The target is a YcfA family protein, shown here as a sequence that may be one domain of it: MAKLPNPTGEELIAALQKIGFCVIRQKGSHVRMKHEDNRVVSIPVHAGKTIGKGLLLKILRDTDLSKDELLDILR

The starting binder is an antibody Fv with heavy and light variable domains: VH: EVQLVQSGAEVKKPGESLKISCKGSGYNFLDDGIGWVRQMPGKGLEWMGLIFPGFGIIEYSPSFQGQVTISADKSITTAYLQWSSLKASDTAMYYCARIEMEKGMLLASWGQGTLVTVSS VL: DIVMTQTPLSSPVTLGQPASISCRSSQSLVDQDGEIFLSWLQQRPGQPPRLLIYEGSKRFSGVPDRFSGSGAGTDFTLKISRVEAEDVGVYYCMQYDNRPFTFGGGTKVEIK

Modelled complex:
């Protein structure tokens, strides 16, 4: 059974850029990203901290990514 | 006070390499981006691309992809724009701008510009 | 790429009179939350550009209140209520909704 990954906010931002999400704003620790197709996501960035599982699942829903797709872009 | 100080004017020949710089101060370099804008003589503004040093993210406008390299050195709060082989058509003024990210992507502070002249 | 079309190309105005500059985008610059991704820049002769207006209508810090921005969707206007000598220069609209960022062709404001 494949595990959900444990990226940091920074790692997730870099991964999402690979598939066309662009940073459009940062308020405090939260970075907002937008794709040309108008998908939008907010990602918390705290130095050295990984993203909690519940929030990561919400991010997958907001980005319309499967777990396998996320694993592929994090490599 | 936010300041972006660019390297001085350059006179070059076609085929030569060039790296110009943009040193930021008065703000947290890792919190904001640096964008690069070209202005050809007597012409308007053209977006070249950006870097977010805090994220290690670099983006190029399609027109400039493969034509220039954008980079940064976080330790000296400096962004760079470089060419491996200049063309006469690269003659232009080049601006850096601080991309303020809290209210969107605002080009809130601008460097003084670096004039690059490429002629035989 | 979003095409930004600016009119007029040149706007000679009498000192103390209003100026009005139009900008049209090839697609809407308003997102799902109603936020507007349009800026206005001023470039005085021999100087770098300077941010005047963001979010279509919000004046950036230090910008005099004679500058105002309006519009939504694809049609935007910058107005200078009473042109002063220091307002001579070229004005650009810029969209920051989609990458790459794109600029209008510019409007030169000059005193006649």
């Amino acid at each position: 059974m494949a595990k959900l990954p444990n990226p940091t906010g920074e790692e997730l931002i870099a991964a999402l850029q690979k598939i066309g999400f662009c940073v459009i704003r940062q308020k405090g620790s939260h970075v907002r990203m937008k794709h040309e197709d108008n998908r939008v996501v907010s990602i918390p960035v705290h130095a050295g901290k990984t993203i909690g599982k519940g929030l990561l699942l919400k991010i997958l829903r907001d980005t319309d990514l499967s777990k396998d797709e996320l694993l592929d872009i994090l490599r | 006070e936010v300041q972006l100080v660019q390297s001085g004017a350059e006179v070059k020949k076609p085929g030569e390499s060039l790296k110009i710089s943009c040193k930021g101060s008065g703000y947290n370099f890792l919190d904001d981006g640096i964008g690069w804008v070209r202005q050809m003589p007597g012409k308007g503004l053209e977006w070249m691309g950006l870097i977010f040093p805090g994220f290690g993210i670099i983006e190029y406008s399609p027109s400039f992809q493969g034509q220039v390299t954008i980079s940064a050195d976080k330790s000296i709060t400096t962004a760079y724009l470089q060419w491996s082989s200049l063309k006469a058509s690269d003659t232009a003024m080049y601006y850096c701008a601080r991309i303020e990210m809290e209210k969107g992507m605002l080009l809130a502070s601008w460097g003084q510009g670096t004039l690059v002249t490429v002629s035989s | 790429d979003i095409v930004m079309t600016q009119t007029p190309l040149s706007s000679p105005v009498t000192l103390g009179q209003p100026a009005s500059i139009s900008c049209r985008s090839s697609q809407s610059l308003v997102d799902q939350d109603g936020e507007i991704f349009l800026s206005w820049l001023q470039q005085r002769p021999g100087q770098p550009p300077r941010l005047l207006i963001y979010e279509g209508s919000k004046r950036f810090s230090g910008v005099p209140d004679r500058f105002s921005g309006s519009g939504a969707g694809t049609d935007f206007t910058l107005k200078i209520s009473r042109v002063e000598a220091e307002d001579v220069g070229v004005y650009y609209c810029m969209q920051y909704d989609n990458r790459p960022f794109t600029f209008g062709g510019g409007t030169k404001v000059e005193i006649k």

The site consists mainly of target strands and a neighboring helix. In the starting design, CDR-H2 meets target Ile13 and Gln17 on the helix, along with Val23, Val31 and Val45, while CDR-H3 lies against target Ile24, Gln26 and Lys27. The light chain reaches target Cys22 and Val23 and forms salt bridges with target Arg25, Arg32 and Lys34.

Binder residues are labeled heavy or light and numbered sequentially along each chain. Each design is compared with the reference, the best design up to that point. Structures and binding outcomes alike are predictions from a modeled interface, not measurements.

With glycine in place of heavy Met105, in CDR-H3, the design ranks lower than the starting reference. The methionine rests against target Ile24, a hydrophobic strand residue, whereas the glycine design cannot be placed on the target with confidence. Loss of the nonpolar side chain is a plausible cause, as is added flexibility in the loop.

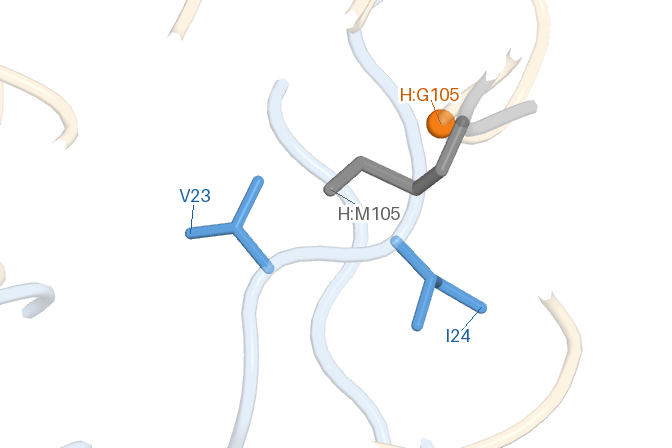
Glycine (orange) in place of heavy Met105 (gray), overlaid on the reference pose, with target Val23 and Ile24 in blue. In every panel, a dashed line is a polar contact in that particular model; only those that persist from model to model count as bonds in the text.

Proline in place of heavy Met105 gives a poorer predicted binder. No reliable pose emerges for this design either, so its contacts are unknown. Proline is nonpolar, but its short ring probably cannot reach target Ile24 as methionine does, and it restricts the backbone of the loop.

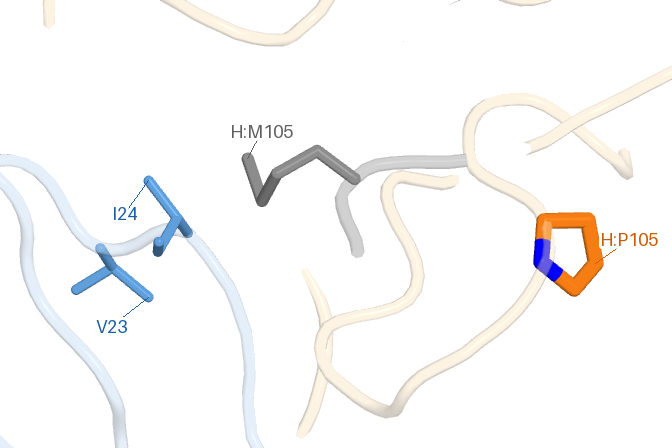
Proline in place of heavy Met105, overlaid on the reference pose beside target Val23 and Ile24.

A design with phenylalanine in place of light Asp31, in CDR-L1, and leucine in place of light Asp97, in CDR-L3, ranks far higher and becomes the reference. Light Asp31 has no consistent partner, whereas the phenylalanine lies against target Lys34, Asn38 and Val40. Light Leu97 trades a salt bridge with target Lys34 for packing against the same residue, whose long hydrocarbon stem can accommodate nonpolar neighbors. Heavy Ile57, Glu59 and Met105 also gain contacts with target Ala14, Gln17 and Val23, respectively. Covering this strand surface appears to be worth more than the charge pair, although the comparison cannot divide the credit between the substitutions.

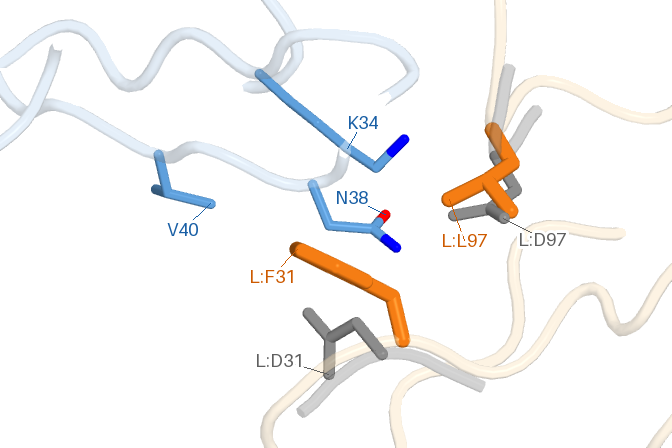
Phenylalanine in place of light Asp31 and leucine in place of light Asp97, with target Lys34, Asn38 and Val40.

With arginine in place of heavy Gly54, in CDR-H2, the design is predicted to bind more tightly, and the substitution is carried forward. Glycine only grazes target Glu10 on the helix. Arginine forms a salt bridge with it, and the adjacent heavy Phe55 now also rests on that glutamate. A long, positively charged side chain likely helps by engaging an acidic residue that was largely unused.

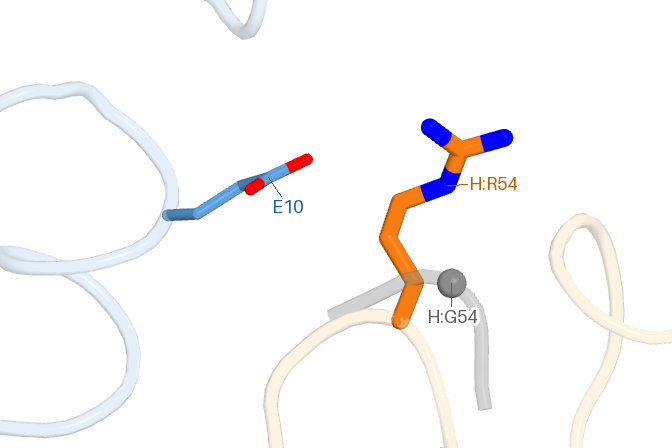
Arginine in place of heavy Gly54, with target Glu10.

Serine in place of heavy Met101, in CDR-H3, together with serine in place of light Asn98, in CDR-L3, yields a much poorer predicted binder. Heavy Met101 makes a backbone-to-backbone hydrogen bond with target Gln26, and the serine still touches that residue and bonds to its backbone. At light position 98, the hydrogen bond moves from target Lys34 to the loop residue Glu36. Heavy Leu30, Asp31 and Phe52 gain contacts with target Gln26, while heavy Phe55 loses target Ile13 and heavy Ile57 loses target Ala14 and Gln17. This suggests a costly shift away from the helix, which cannot be assigned to either substitution alone.

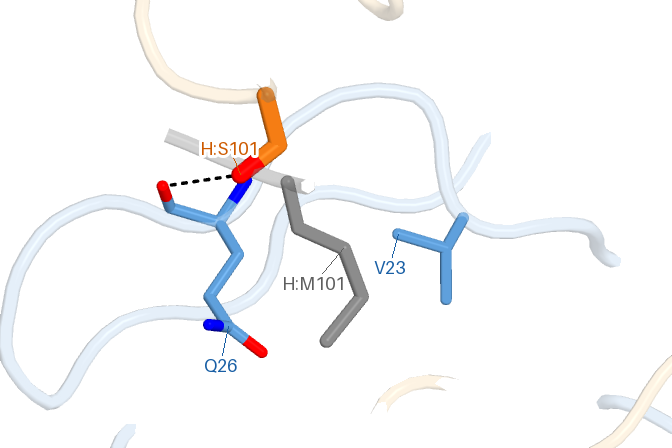
Serine in place of heavy Met101, with target Val23 and Gln26.

The design with arginine in place of heavy Glu59, in CDR-H2, ranks far lower. Either side chain makes only marginal contact with target Gln17 and Cys22, so the local contacts do not explain the size of the drop. Elsewhere, heavy Phe52 loses target Val23 and heavy Ile57 loses target Ile13, while heavy Met101 gains packing on target Gln26. The charge reversal may act indirectly, by changing how CDR-H2 sits.

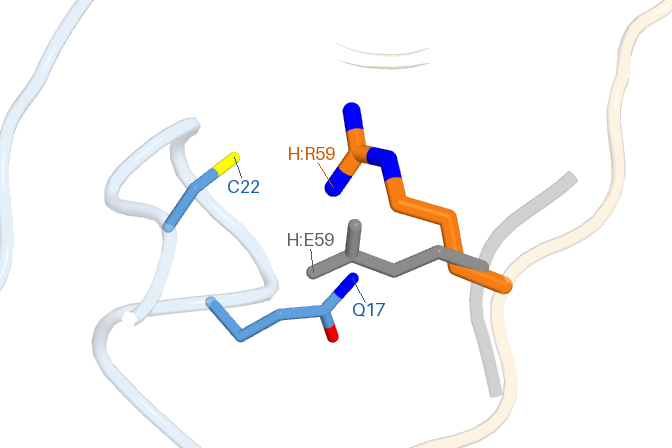
Arginine in place of heavy Glu59, with target Gln17 and Cys22.

Tryptophan in place of heavy Ile57, also in CDR-H2, gives a design predicted to bind more weakly. Isoleucine fits against target Ile13, Ala14 and Gln17 on the helix. The larger indole spreads over target Glu10, Ile13, Gln17 and Val23 but no longer meets Ala14. Although heavy Met101 gains packing on target Gln26, heavy Phe55 parts from target Ile13 and heavy Met105 from target Val23. The ring seems to win its wider reach at the expense of other binder residues.

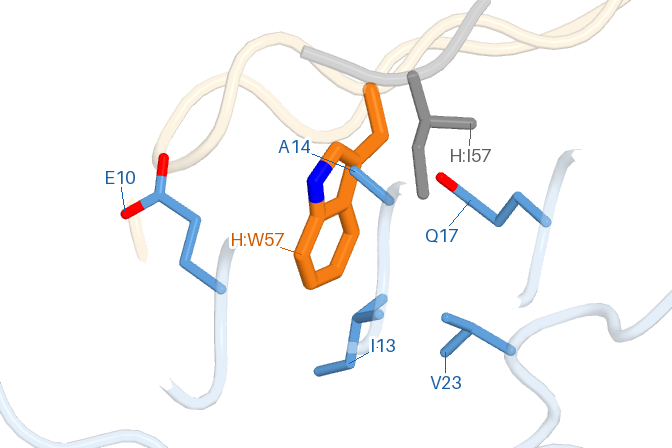
Tryptophan in place of heavy Ile57, with target Glu10, Ile13, Ala14, Gln17 and Val23.

With lysine in place of light Arg99, in CDR-L3, the design is a much poorer predicted binder. Arginine lies against target Cys22 and donates a hydrogen bond to the backbone of target Val23. Lysine keeps the positive charge and the packing but lacks the hydrogen bond, and heavy Ile57 also loses target Ile13. Charge alone thus appears insufficient, and the reach and bonding geometry of the guanidinium group probably matter.

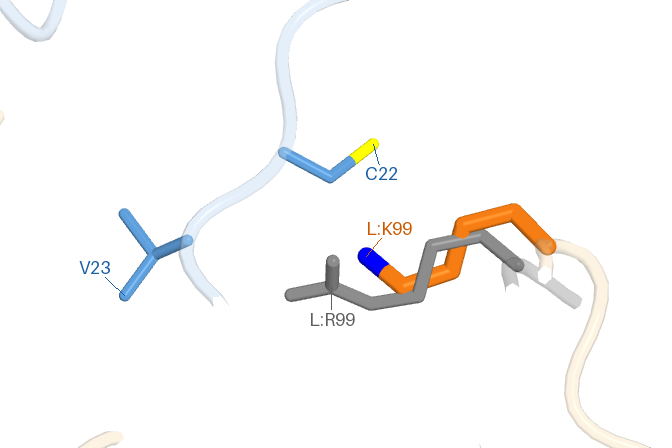
Lysine in place of light Arg99, with target Cys22 and Val23.

Isoleucine in place of light Leu97 leaves the ranking essentially unchanged, and the reference keeps leucine. Leucine packs against target Lys34, whereas its isomer, which branches closer to the backbone, only brushes it. Close packing at this position therefore seems to contribute little, at least as judged between these similar nonpolar residues.

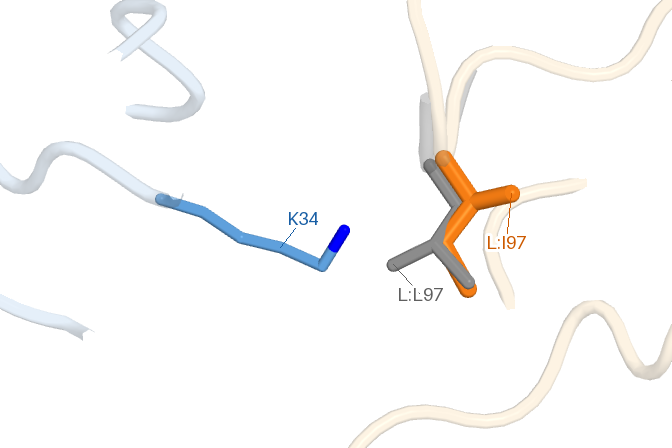
Isoleucine in place of light Leu97, with target Lys34.

A design carrying serine in place of light Phe31 ranks lower. The small polar side chain finds no lasting contact where the ring covered target Lys34, Asn38 and Val40. Light Leu97 also loses target Lys34, and heavy Ile57 and Met105 lose target Ile13 and Val23, respectively, while heavy Met101 gains packing on target Gln26. This single substitution supports a contribution from light Phe31 to the earlier paired gain, perhaps partly through steadying other contacts.

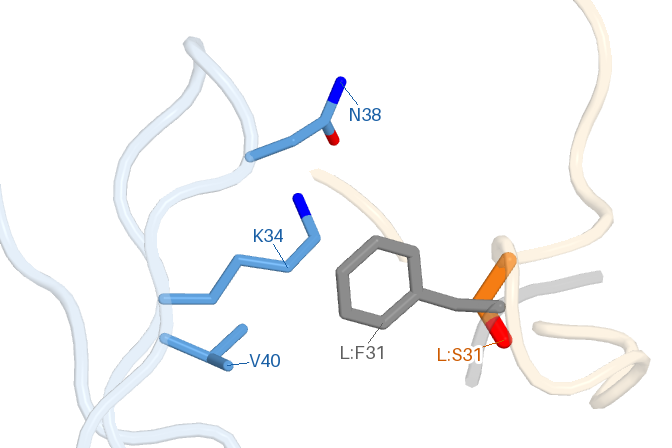
Serine in place of light Phe31, with target Lys34, Asn38 and Val40.

With isoleucine in place of light Arg99, the design is predicted to bind much more weakly. Its pose is too uncertain for new contacts to be described. Isoleucine is shorter than arginine and has no side-chain donor for the backbone of target Val23, so the result is consistent with a role for that hydrogen bond.

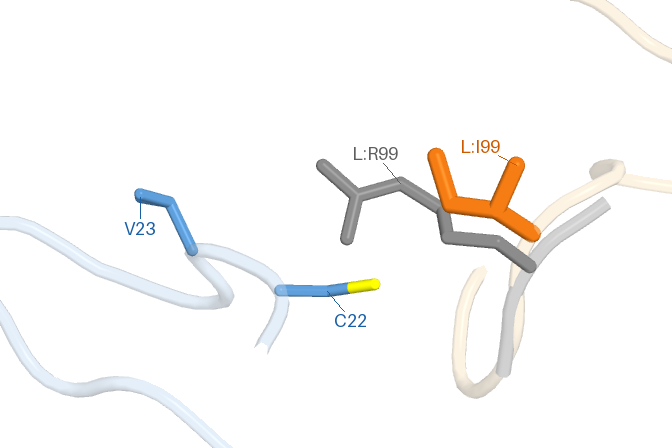
Isoleucine in place of light Arg99, overlaid on the reference pose beside target Cys22 and Val23.

Tyrosine in place of heavy Phe55, in CDR-H2, gives a comparable predicted binder and is not carried forward. The ring stays against target Glu10 and Ile13, and tyrosine adds a hydrogen bond to target Gln26. That bond brings no evident benefit, possibly because it only repays the cost of removing polar groups from water.

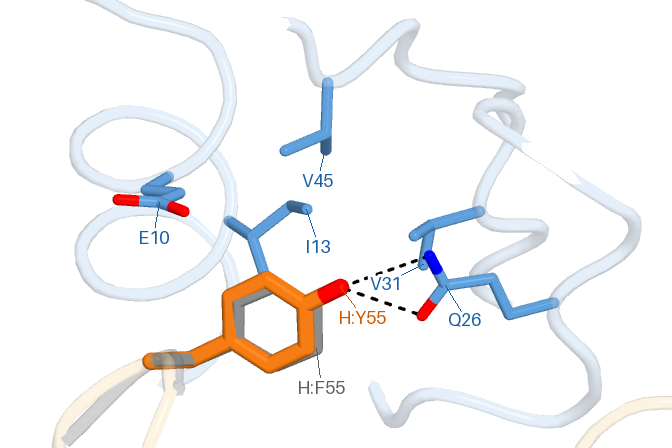
Tyrosine in place of heavy Phe55, with target Glu10, Ile13, Gln26, Val31 and Val45.

The design with leucine in place of heavy Phe55 ranks about level with the reference, which retains phenylalanine. Leucine settles against target Val31 and Val45 instead of Glu10 and Ile13. Heavy Glu59 gains a hydrogen bond to target Gln17 and heavy Met101 gains packing on target Gln26, while heavy Ile57 loses target Ala14 and heavy Met105 loses target Val23. These exchanges appear to balance, suggesting that this largely hydrophobic patch does not require an aromatic ring.

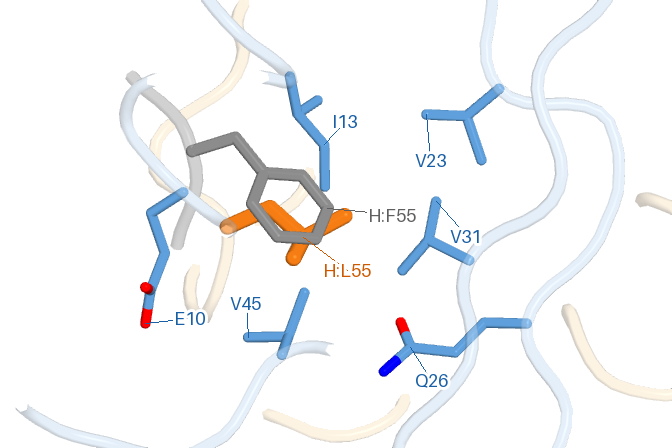
Leucine in place of heavy Phe55, with target Glu10, Ile13, Val23, Gln26, Val31 and Val45.

Leucine in place of heavy Phe52, in CDR-H2, produces a better predicted binder, which becomes the reference. Both side chains rest on target Val23, and the only other change is that heavy Ile57 loses target Ile13. The contacts do not account for the improvement, though a smaller aliphatic side chain may fit against the valine with less crowding.

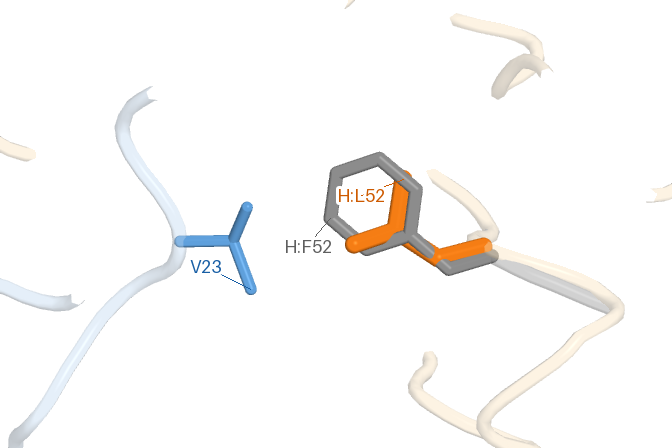
Leucine in place of heavy Phe52, with target Val23.

With tyrosine in place of light Arg99, the design ranks lower. Like arginine, tyrosine contacts target Cys22 and hydrogen-bonds to the backbone of target Val23, although heavy Ile57 loses target Ala14. The penalty is milder than those of lysine and isoleucine against the previous reference, which fits a contribution from the hydrogen bond. The remaining deficit may reflect the missing charge or the different shape of the ring.

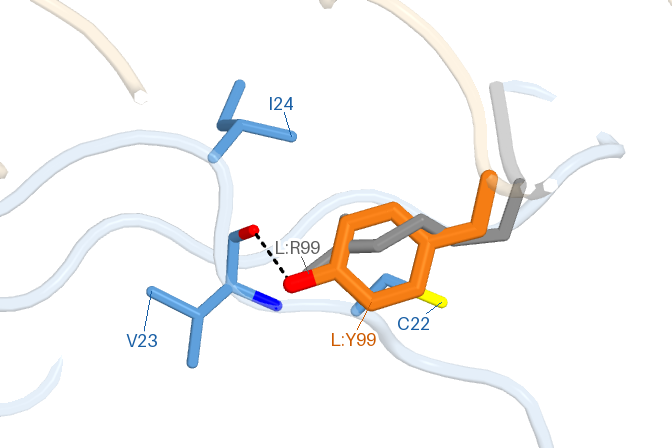
Tyrosine in place of light Arg99, with target Cys22, Val23 and Ile24.

A design with tyrosine in place of heavy Met105 is predicted to bind far more weakly. Tyrosine preserves methionine's packing on target Val23 and Ile24 and adds a hydrogen bond to the Val23 backbone, but light Phe37 loses its contact with target Ile24. The rigid ring may crowd a space that flexible methionine shares with the light chain. Taken with glycine and proline, this suggests a position sensitive to both size and shape.

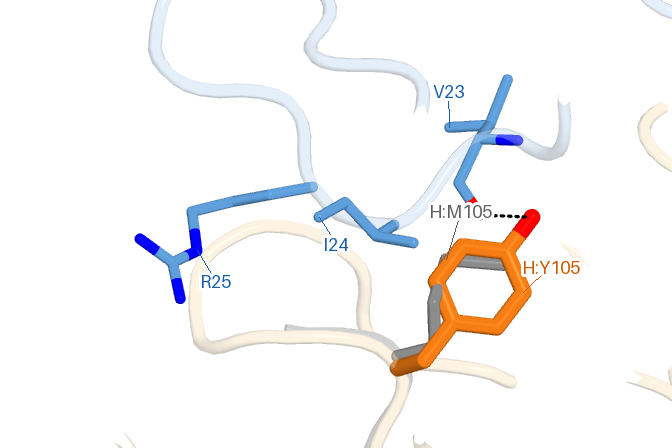
Tyrosine in place of heavy Met105, with target Val23, Ile24 and Arg25.

Leucine in place of light Glu35, in CDR-L1, makes no appreciable difference to the ranking, and glutamate stays. The salt bridge with target Arg25 gives way to packing against the same arginine. Nonpolar contact may compensate for the lost charge pair, which would be worth relatively little if exposed to water.

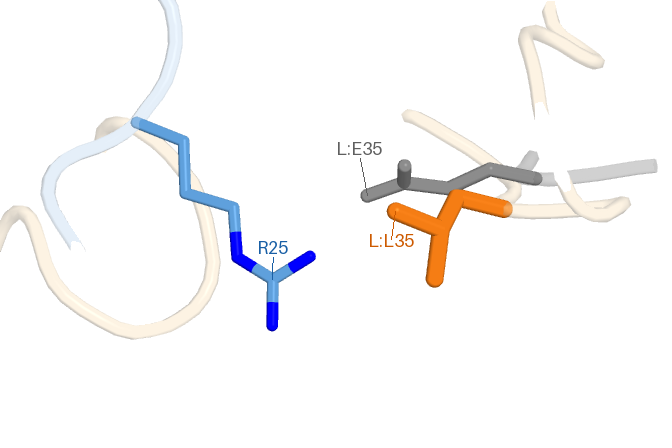
Leucine in place of light Glu35, with target Arg25.

The best design overall carries heavy Leu52, heavy Arg54, light Phe31 and light Leu97. It ranks far higher than the starting design, and its interface is predicted with confidence.

Its sequence is: VH: EVQLVQSGAEVKKPGESLKISCKGSGYNFLDDGIGWVRQMPGKGLEWMGLILPRFGIIEYSPSFQGQVTISADKSITTAYLQWSSLKASDTAMYYCARIEMEKGMLLASWGQGTLVTVSS VL: DIVMTQTPLSSPVTLGQPASISCRSSQSLVFQDGEIFLSWLQQRPGQPPRLLIYEGSKRFSGVPDRFSGSGAGTDFTLKISRVEAEDVGVYYCMQYLNRPFTFGGGTKVEIK

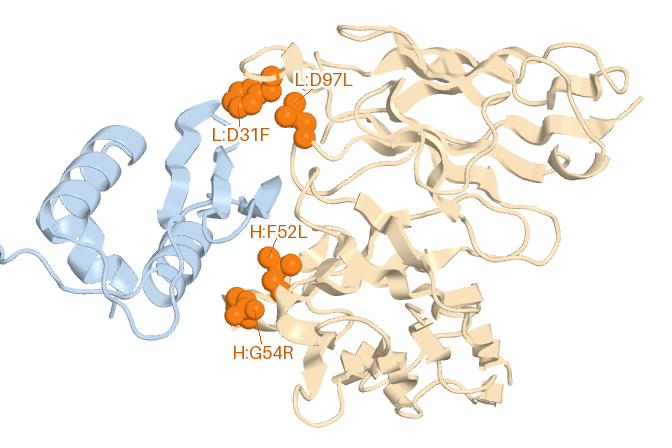
The final complex, with the target in pale blue, the binder in pale orange and the side chains that differ from the start as orange spheres.

The predictions favor a binder centered on the target strand from Cys22 to Gln26. Arginine is preferred at light position 99, where it lies on target Cys22 and bonds to the Val23 backbone. Flexible, nonpolar methionine suits heavy position 105, over target Val23 and Ile24, and leucine is favored over phenylalanine at heavy position 52. On one flank, the aromatic ring of light Phe31 covers target Lys34, Asn38 and Val40, with either leucine or isoleucine at light position 97. On the helix, isoleucine is favored over tryptophan at heavy position 57, and arginine over glycine at heavy position 54. That arginine reaches target Glu10, although the final model shows packing there rather than a salt bridge.

Heavy position 55 accepts phenylalanine, tyrosine or leucine, and light position 35 accepts glutamate or leucine. The predictions disfavor glycine, proline or tyrosine at heavy position 105, lysine, isoleucine or tyrosine at light position 99, and arginine in place of heavy Glu59. They also disfavor jointly placing serines at heavy Met101 and light Asn98, which hydrogen-bond to target Gln26 and Lys34, respectively. Across this site, they tend to reward side chains that fit alongside their neighbors over those that simply add bulk or another hydrogen bond.